# Mutations in a minibinder against a DUF427 domain-containing protein

The target was a DUF427 domain-containing protein from Stappiaceae.

Target sequence: MTATALQAFNDAIRNPGNPDHLMVIKDVPRRIRIYHGATLIADSTSALRVLEIGKSFYDPVFYLPEADLKTGLVPVDRSTHCPIKGDASYVAVDGTEIGWVYRTPIPMADRLTAHYAFWPAKVRVVEGE

Starting binder sequence: MSKYEKAFKENKEEVKSSFNLSDEEWKEFQLEVVDSFLEKGKIEKLSDEFMEFLAKKSGLSEEEVFSKVKEVVEIIAKLIKEQ

Predicted complex (target, then binder):
């Protein structure tokens, strides 16, 4: 008897090549603002938060929709692949790479389409009003 | 090492033993705890379904499960904030 009774586990998205690697995408019911220095990068009431288990429990990550960006971000010539999300493109402000975006995620991660995440060392996150 | 990785690694065996959890059930525990913690800043109660599940796995009363979950979550939250 290994069936789970938990909603979060039943809604988990699993890496098809490694079922021990999974994520859950949660709606964030609060306003999220992202700053780089004094510059407001994004301001969203539609943020997502990804909870992800790979080899360990990873720090949760906010993903903000492109429509809520408040400053122009410059593409960086860098791409990486995540087997549970797809190919990430990276973005910069003032010559500093600050985050990434999934423009064409794999189908099961399609909620992350055109959503931006940011390096914790590069931004300040403000939750709430 | 992520803050969450460190906190959960340090508490994994105690929690798994206390609630007789498999590795998959340990993943469920982590997801439930983090979701509740992020929503409230501390945990007052997990979902009724999760609490009933933990009670069944451990043989503890729901009151005993609640007390132990609260204690564990406070330890984990402290470790996360310290990093």
């Amino acid at each position: 008897m290994t069936a789970t009774a938990l909603q979060a586990f039943n809604d988990a998205i699993r890496n098809p090549g490694n079922p021990d690697h999974l994520m859950v995408i949660k709606d964030v019911p609060r306003r999220i603002r992202i700053y780089h220095g004094a510059t407001l990068i994004a301001d969203s009431t539609s943020a997502l938060r990804v909870l992800e288990i790979g080899k360990s429990f990873y720090d949760p990550v906010f993903y903000l929709p492109e429509a809520d960006l408040k400053t122009g971000l410059v593409p960086v010539d860098r791409s990486t692949h995540c087997p549970i999300k797809g190919d990430a493109s990276y973005v910069a402000v003032d010559g500093t790479e600050i985050g990434w975006v999934y423009r064409t995620p794999i189908p099961m991660a399609d909620r992350l389409t055109a959503h931006y995440a940011f390096w914790p060392a590069k931004v300040r996150v403000v939750e709430g009003e | 090492m992520s803050k969450y990785e460190k906190a959960f690694k340090e508490n994994k065996e105690e929690v798994k033993s206390s609630f007789n959890l498999s590795d998959e059930e340990w993943k469920e525990f982590q997801l439930e705890v983090v979701d509740s913690f992020l929503e409230k800043g501390k945990i007052e109660k997990l979902s009724d379904e999760f609490m009933e599940f933990l009670a069944k796995k451990s043989g503890l009363s729901e009151e005993e499960v609640f007390s132990k979950v609260k204690e564990v979550v406070e330890i984990i939250a402290k470790l996360i904030k310290e990093q």

Nothing was measured: all structures and effects on binding were predicted computationally.

## 1. S2T/L31I

In the starting binder, Ser2 hydrogen-bonded to the target's Phe57 backbone and touched Asp59, while Leu31, in helix 2, lay against target Val24, Ile53 and Phe57. The mutant was a better predicted binder and became the incumbent. Thr2 hydrogen-bonded to Asp59 instead, and Ile31 additionally reached target Phe9 and Leu51. Its branched shape may have filled this hydrophobic patch more fully, although the mutations were not separated.

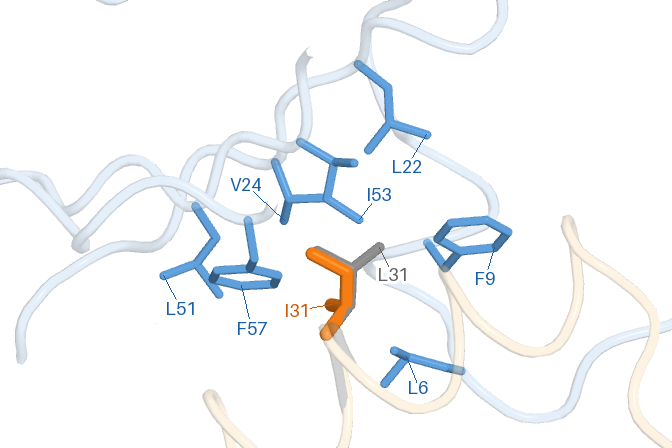
L31I among target Phe9, Val24, Leu51, Ile53 and Phe57, with the old side chain gray, the new one orange and target residues blue. Only one of the repeated predictions is pictured each time, with dashes for its possible hydrogen bonds; the discussion ignores those that don't recur across predictions.

## 2. E32Q/L38Y/E39I/K57W

Binder Leu38 rested on target Arg49 and Pro60, and Glu39 formed a salt bridge with target Arg30; Glu32 and Lys57 had no consistent partners. The predicted effect was strongly negative. Tyr38 left Pro60 and extended toward target Val28, Phe62 and Glu127, Ile39 touched target Pro29, and Trp57 met target Met1. The added contacts probably did not repay the lost salt bridge and Leu38 packing.

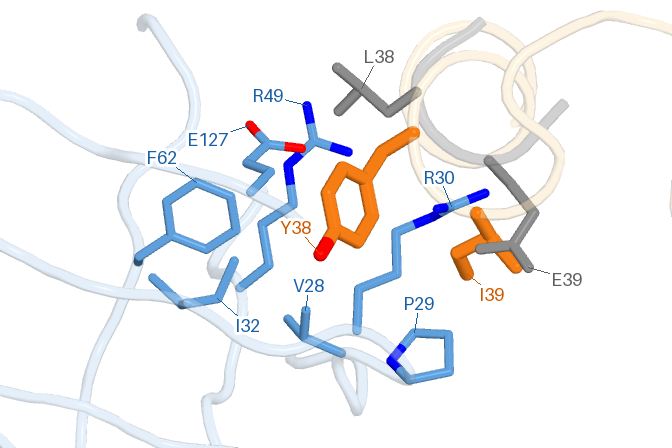
L38Y and E39I near target Pro29, Arg30, Arg49 and Phe62.

## 3. E24T/K56E

Binder Glu24 touched target Phe9 and paired with Arg14, though close to the like-charged Asp20; Lys56 made no regular contact. The modelled interaction became much weaker. Thr24 only grazed Arg14, Glu56 found no partner, and the binder shifted, losing hydrogen bonds to target Asp59. Losing the salt bridge without compensation may have been responsible.

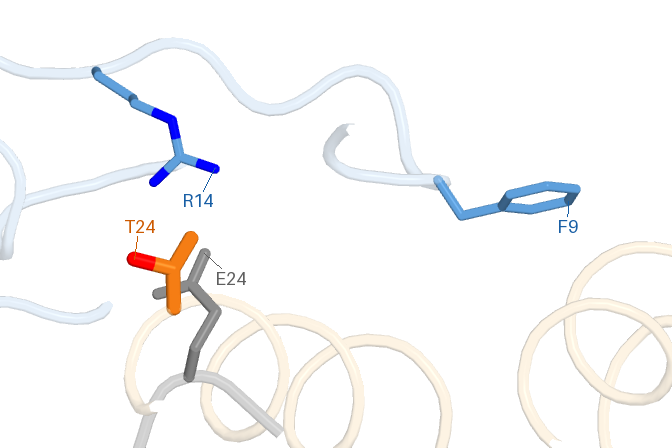
E24T beside target Phe9 and Arg14.

## 4. D35S/L38A

Binder Asp35 formed a salt bridge with target Lys26, one helical turn from where Leu38 met target Arg49 and Pro60. Shortening both was predicted to impair binding severely. Ser35 scarcely reached Lys26, and although the Ala38 backbone hydrogen-bonded to target Arg30, binder Glu39 lost its salt bridge there. This end of helix 2 apparently depended on charge pairing, nonpolar bulk or both.

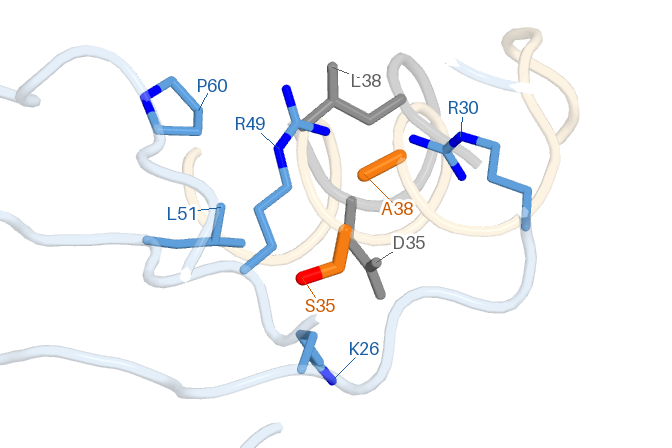
D35S and L38A with target Lys26, Arg30, Arg49 and Pro60.

## 5. Y4M/E24P/I31M/L38E

Binder Tyr4 lay against target Phe57, Asp59 and Pro60. Glu24 paired with target Arg14, Ile31 occupied the hydrophobic patch, and Leu38 covered target Pro60. The mutant was a far poorer predicted binder and could not be placed reliably. Proline may have disturbed helix 2, but the other mutations also altered interface residues, so no single cause could be identified.

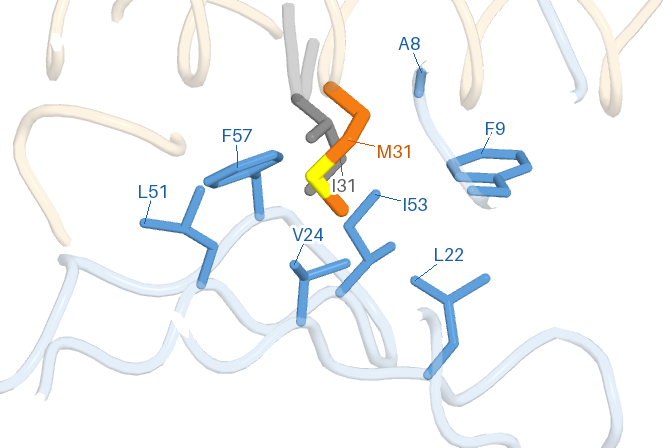
I31M with target Phe9, Val24, Leu51, Ile53 and Phe57.

## 6. F8L/I31M

Binder Phe8 and Ile31 both contacted target Phe57, with Ile31 also covering the surrounding patch. The predicted effect was negative. Both replacements kept these contacts and Met31 added target Leu22, but binder Tyr4 and Glu5 lost interactions with Phe57. The new shapes may have loosened the seating of helix 1.

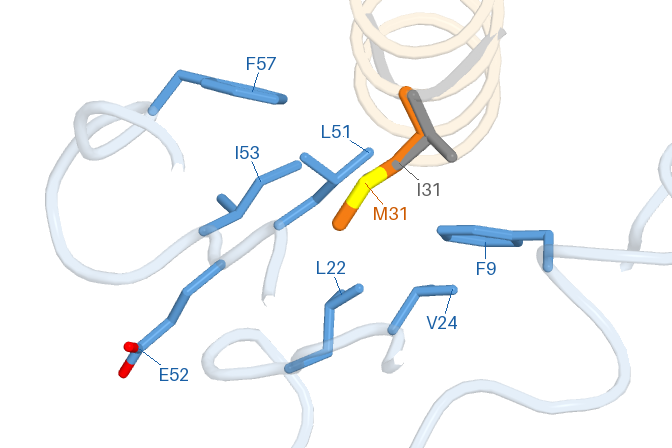
I31M near target Leu22, Val24, Ile53 and Phe57.

## 7. E24R/E28N/I31Y/E39M

Binder Glu24 and Glu39 paired with target Arg14 and Arg30, respectively. Glu28 touched target Thr4, Leu6 and Phe9, and Ile31 sat in the hydrophobic patch. The modelled interaction weakened sharply, and no dependable binding arrangement emerged. Removing the salt bridges while introducing a bulky ring into the patch was a plausible cause.

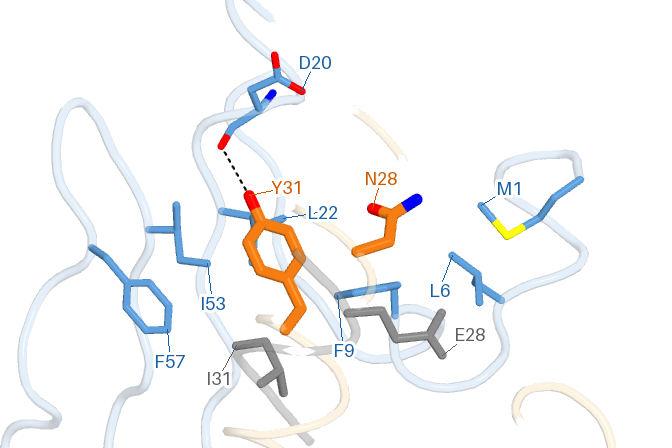
I31Y and E28N near target Leu6, Phe9, Leu22 and Phe57.

## 8. E24R/F50M

Binder Glu24 faced target Arg14, while Phe50, in helix 3, only brushed target Ala5. These mutations were predicted to impair binding greatly. Met50 contacted target Leu6, but Arg24 placed a positive charge beside Arg14, and hydrogen bonds to target Asp59 disappeared. Replacing attraction with repulsion probably contributed.

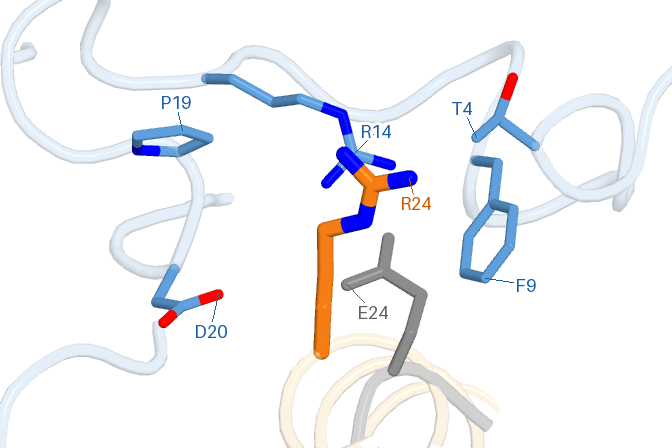
E24R near target Arg14 and Asp20.

## 9. E5A/E28L/K56E/K81D

Binder Glu5 hydrogen-bonded to target Ser56, and Glu28 hydrogen-bonded to target Thr4 while touching Leu6 and Phe9. Lys56 and Lys81 lacked persistent contacts. The predicted effect was positive, and this mutant replaced the incumbent. Leu28 settled against target Ala8 and Phe9, Glu56 hydrogen-bonded to the target's Met1 backbone, and Ala5 made only faint contact. Leucine plausibly suited this nonpolar surface better than a carboxylate, though its contribution was not isolated.

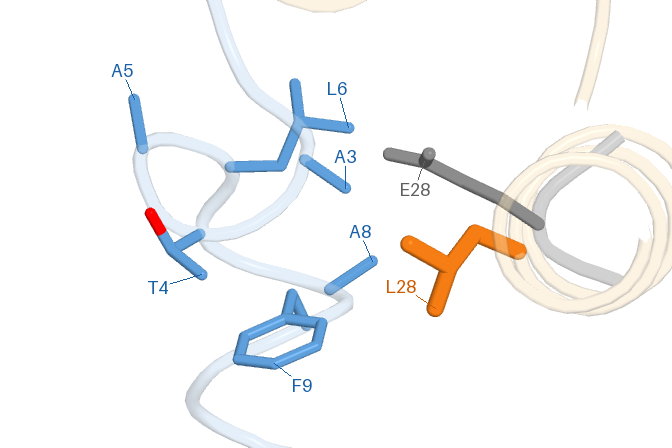
E28L beside target Thr4, Leu6, Ala8 and Phe9.

## 10. V15I/E24T/E32R/K78R

Of these binder residues, only Glu24 consistently engaged the target, at Phe9 and Arg14. The modelled interaction grew stronger, and all four mutations were carried forward. The binder repositioned, with Arg32 forming a salt bridge to target Asp11, hydrogen-bonding to the Ala8 backbone and lying against Phe9. Binder Lys27 exchanged its salt bridge with target Asp20 for hydrogen bonds to the Asp20 and Gly54 backbones. These gains may have offset the lost Arg14 pairing, which would explain why E24T fared differently in mutant 3.

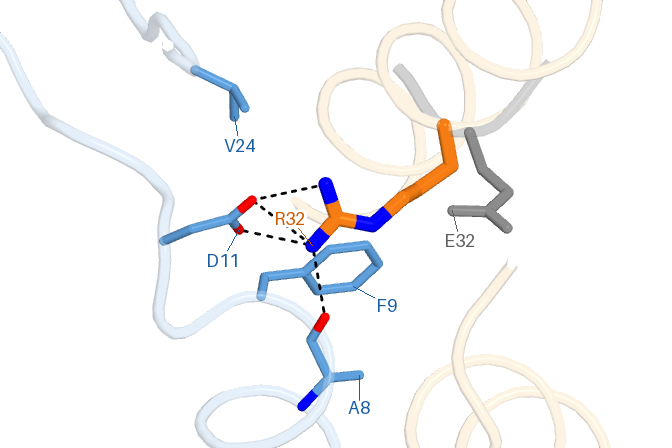
E32R with target Ala8, Phe9 and Asp11.

## 11. K27S/F50L

Binder Lys27 hydrogen-bonded to the backbones of target Asp20 and Gly54, and Phe50 now rested against target Phe9. The result was a much poorer predicted binder. Ser27 kept the Asp20 bond but not that to Gly54, Leu50 disengaged, and binder Glu39 lost target Arg30. The smaller side chains probably lacked the necessary reach.

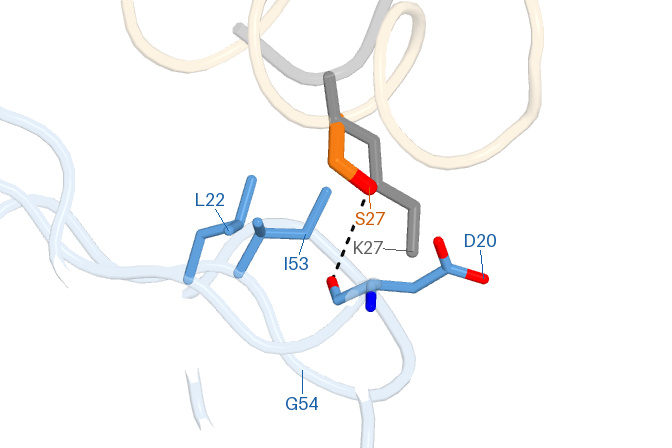
K27S among target Asp20, Leu22, Ile53 and Gly54.

## 12. F29Y/Q30S/D35N/L38E

Binder Phe29 skimmed target Phe9, Gln30 lay on target Ile53 and Phe57, Asp35 paired with target Lys26, and Leu38 met target Arg49 and Pro60. The predicted effect was markedly negative, with the binder's placement left uncertain. Neutralizing Asp35 and charging position 38 may both have hurt; the nearby Arg49 was not enough to rescue a glutamate in this combination.

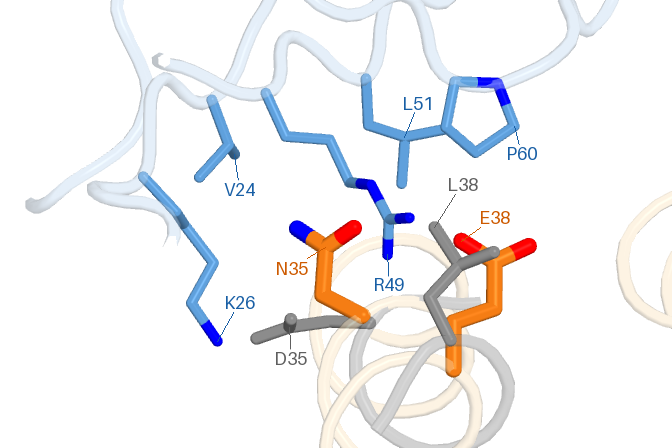
D35N and L38E near target Lys26, Arg49 and Pro60.

## 13. Y4F/R32Y

Binder Tyr4 contacted target Phe57, Asp59 and Pro60, while Arg32 engaged target Ala8, Phe9 and Asp11. The modelled interaction became far weaker. Phe4 lost contact with Asp59. Tyr32 still touched Phe9 and hydrogen-bonded to Asp11, but a neutral hydroxyl was probably a poor substitute for the salt bridge and the bond to Ala8.

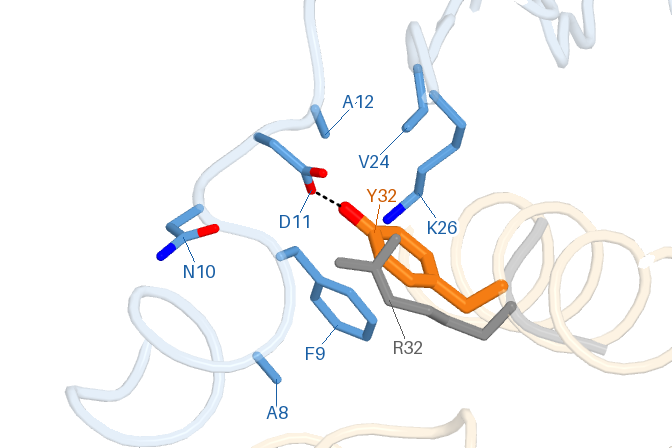
R32Y near target Ala8, Phe9, Asp11 and Val24.

## 14. R32H/E52R

Binder Arg32 paired with target Asp11 beside Ala8 and Phe9, whereas Glu52 only grazed target Thr4. The pair of mutations was predicted to impair binding substantially. His32 retained only Phe9, and Arg52 remained peripheral. Histidine, shorter and mostly uncharged, was the likelier cause.

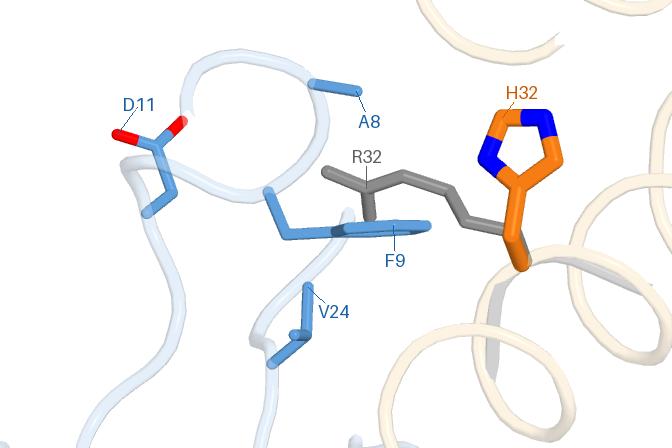
R32H with target Ala8, Phe9 and Asp11.

## 15. T24W/L28I/I31M/R32L

Binder Thr24 lightly touched target Arg14, Asp20 and Leu22, and Leu28 contacted target Met1, Phe9 and Leu22. Ile31 filled the hydrophobic patch, and Arg32 paired with target Asp11. This was a considerably poorer predicted binder. Trp24 and Met31 spread over more of the target, but Ile28 kept only Phe9, Leu32 could not form the salt bridge, and binder Lys27 lost its hydrogen bonds. Extra nonpolar contact apparently did not replace these specific interactions.

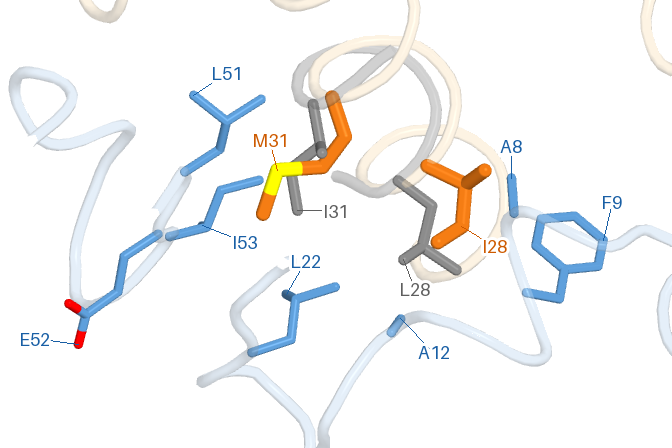
I31M and L28I among target Phe9, Leu22, Leu51 and Ile53.

## 16. S18I/S36A/K40G/A77S

None of these binder residues, spread over helices 1, 2 and 4 and a loop, maintained contact with the target. The mutations were predicted to improve binding, and the mutant became the incumbent. The replacements also stayed off the interface, so contacts did not explain the gain; an effect on the binder's own fold was possible.

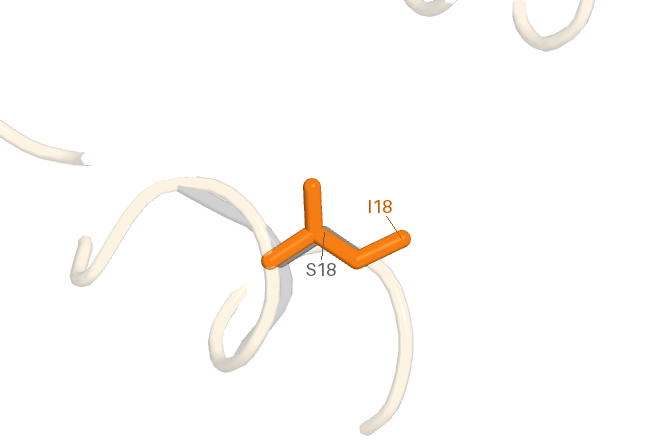
S18I, with no target residue close enough to be drawn.

## 17. A5M/R32F/L38Q/E49Y

Binder Ala5 touched target Phe57, Arg32 paired with target Asp11, Leu38 lay on target Arg49 and Pro60, and Glu49 contacted target Gln7 and Ala8. The modelled interaction was greatly weakened, and no trustworthy complex was obtained. The outcome matched earlier replacements of Arg32 and Leu38 but could not be assigned to either.

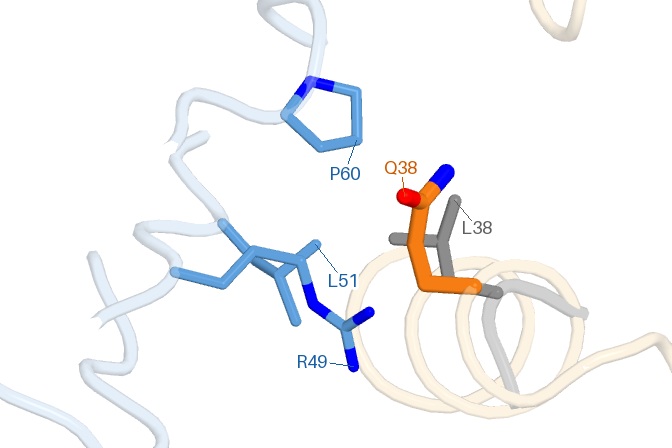
L38Q near target Arg49, Leu51 and Pro60.

## Final design and the target's preferences

Mutant 16 was the best overall, combining the mutations of mutants 1, 9, 10 and 16. It was a far better predicted binder than the starting design, with a confidently modelled interface.

Final binder sequence: MTKYAKAFKENKEEIKSIFNLSDTEWKLFQIRVVDAFLEGGKIEKLSDEFMEFLAEKSGLSEEEVFSKVKEVVEIISRLIDEQ

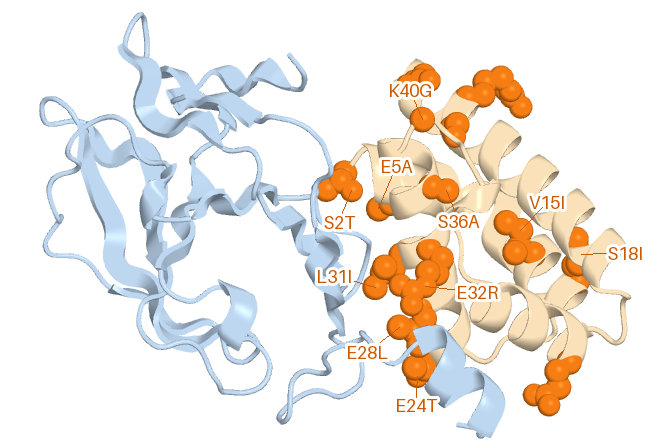
The final complex, with the target pale blue, the binder pale orange and side chains that differ from the start shown as orange spheres.

The predictions favored a helix 2 with well-fitting aliphatic side chains: Leu28 against target Phe9 and Leu22, Ile31 on target Val24, Leu51, Ile53 and Phe57, and Leu38 on target Arg49 and Pro60. Around these, they favored complementary charges, with binder Arg32, Asp35 and Glu39 facing target Asp11, Lys26 and Arg30, respectively, and a long Lys27 reaching target backbone groups. Aromatic residues flanked this helix, with binder Tyr4 on target Phe57 and Pro60, and Phe50 and Phe53 on target Phe9.

The predictions disfavored mutants carrying methionine or tyrosine at binder position 31, small, polar or aromatic residues at 38, or a positive charge at 24 beside target Arg14. They also disfavored those that removed the charge of Arg32, Asp35 or Glu39. Because mutations were always combined, these preferences remained inferences, best supported by the repeated losses on replacing Ile31, Arg32 and Leu38.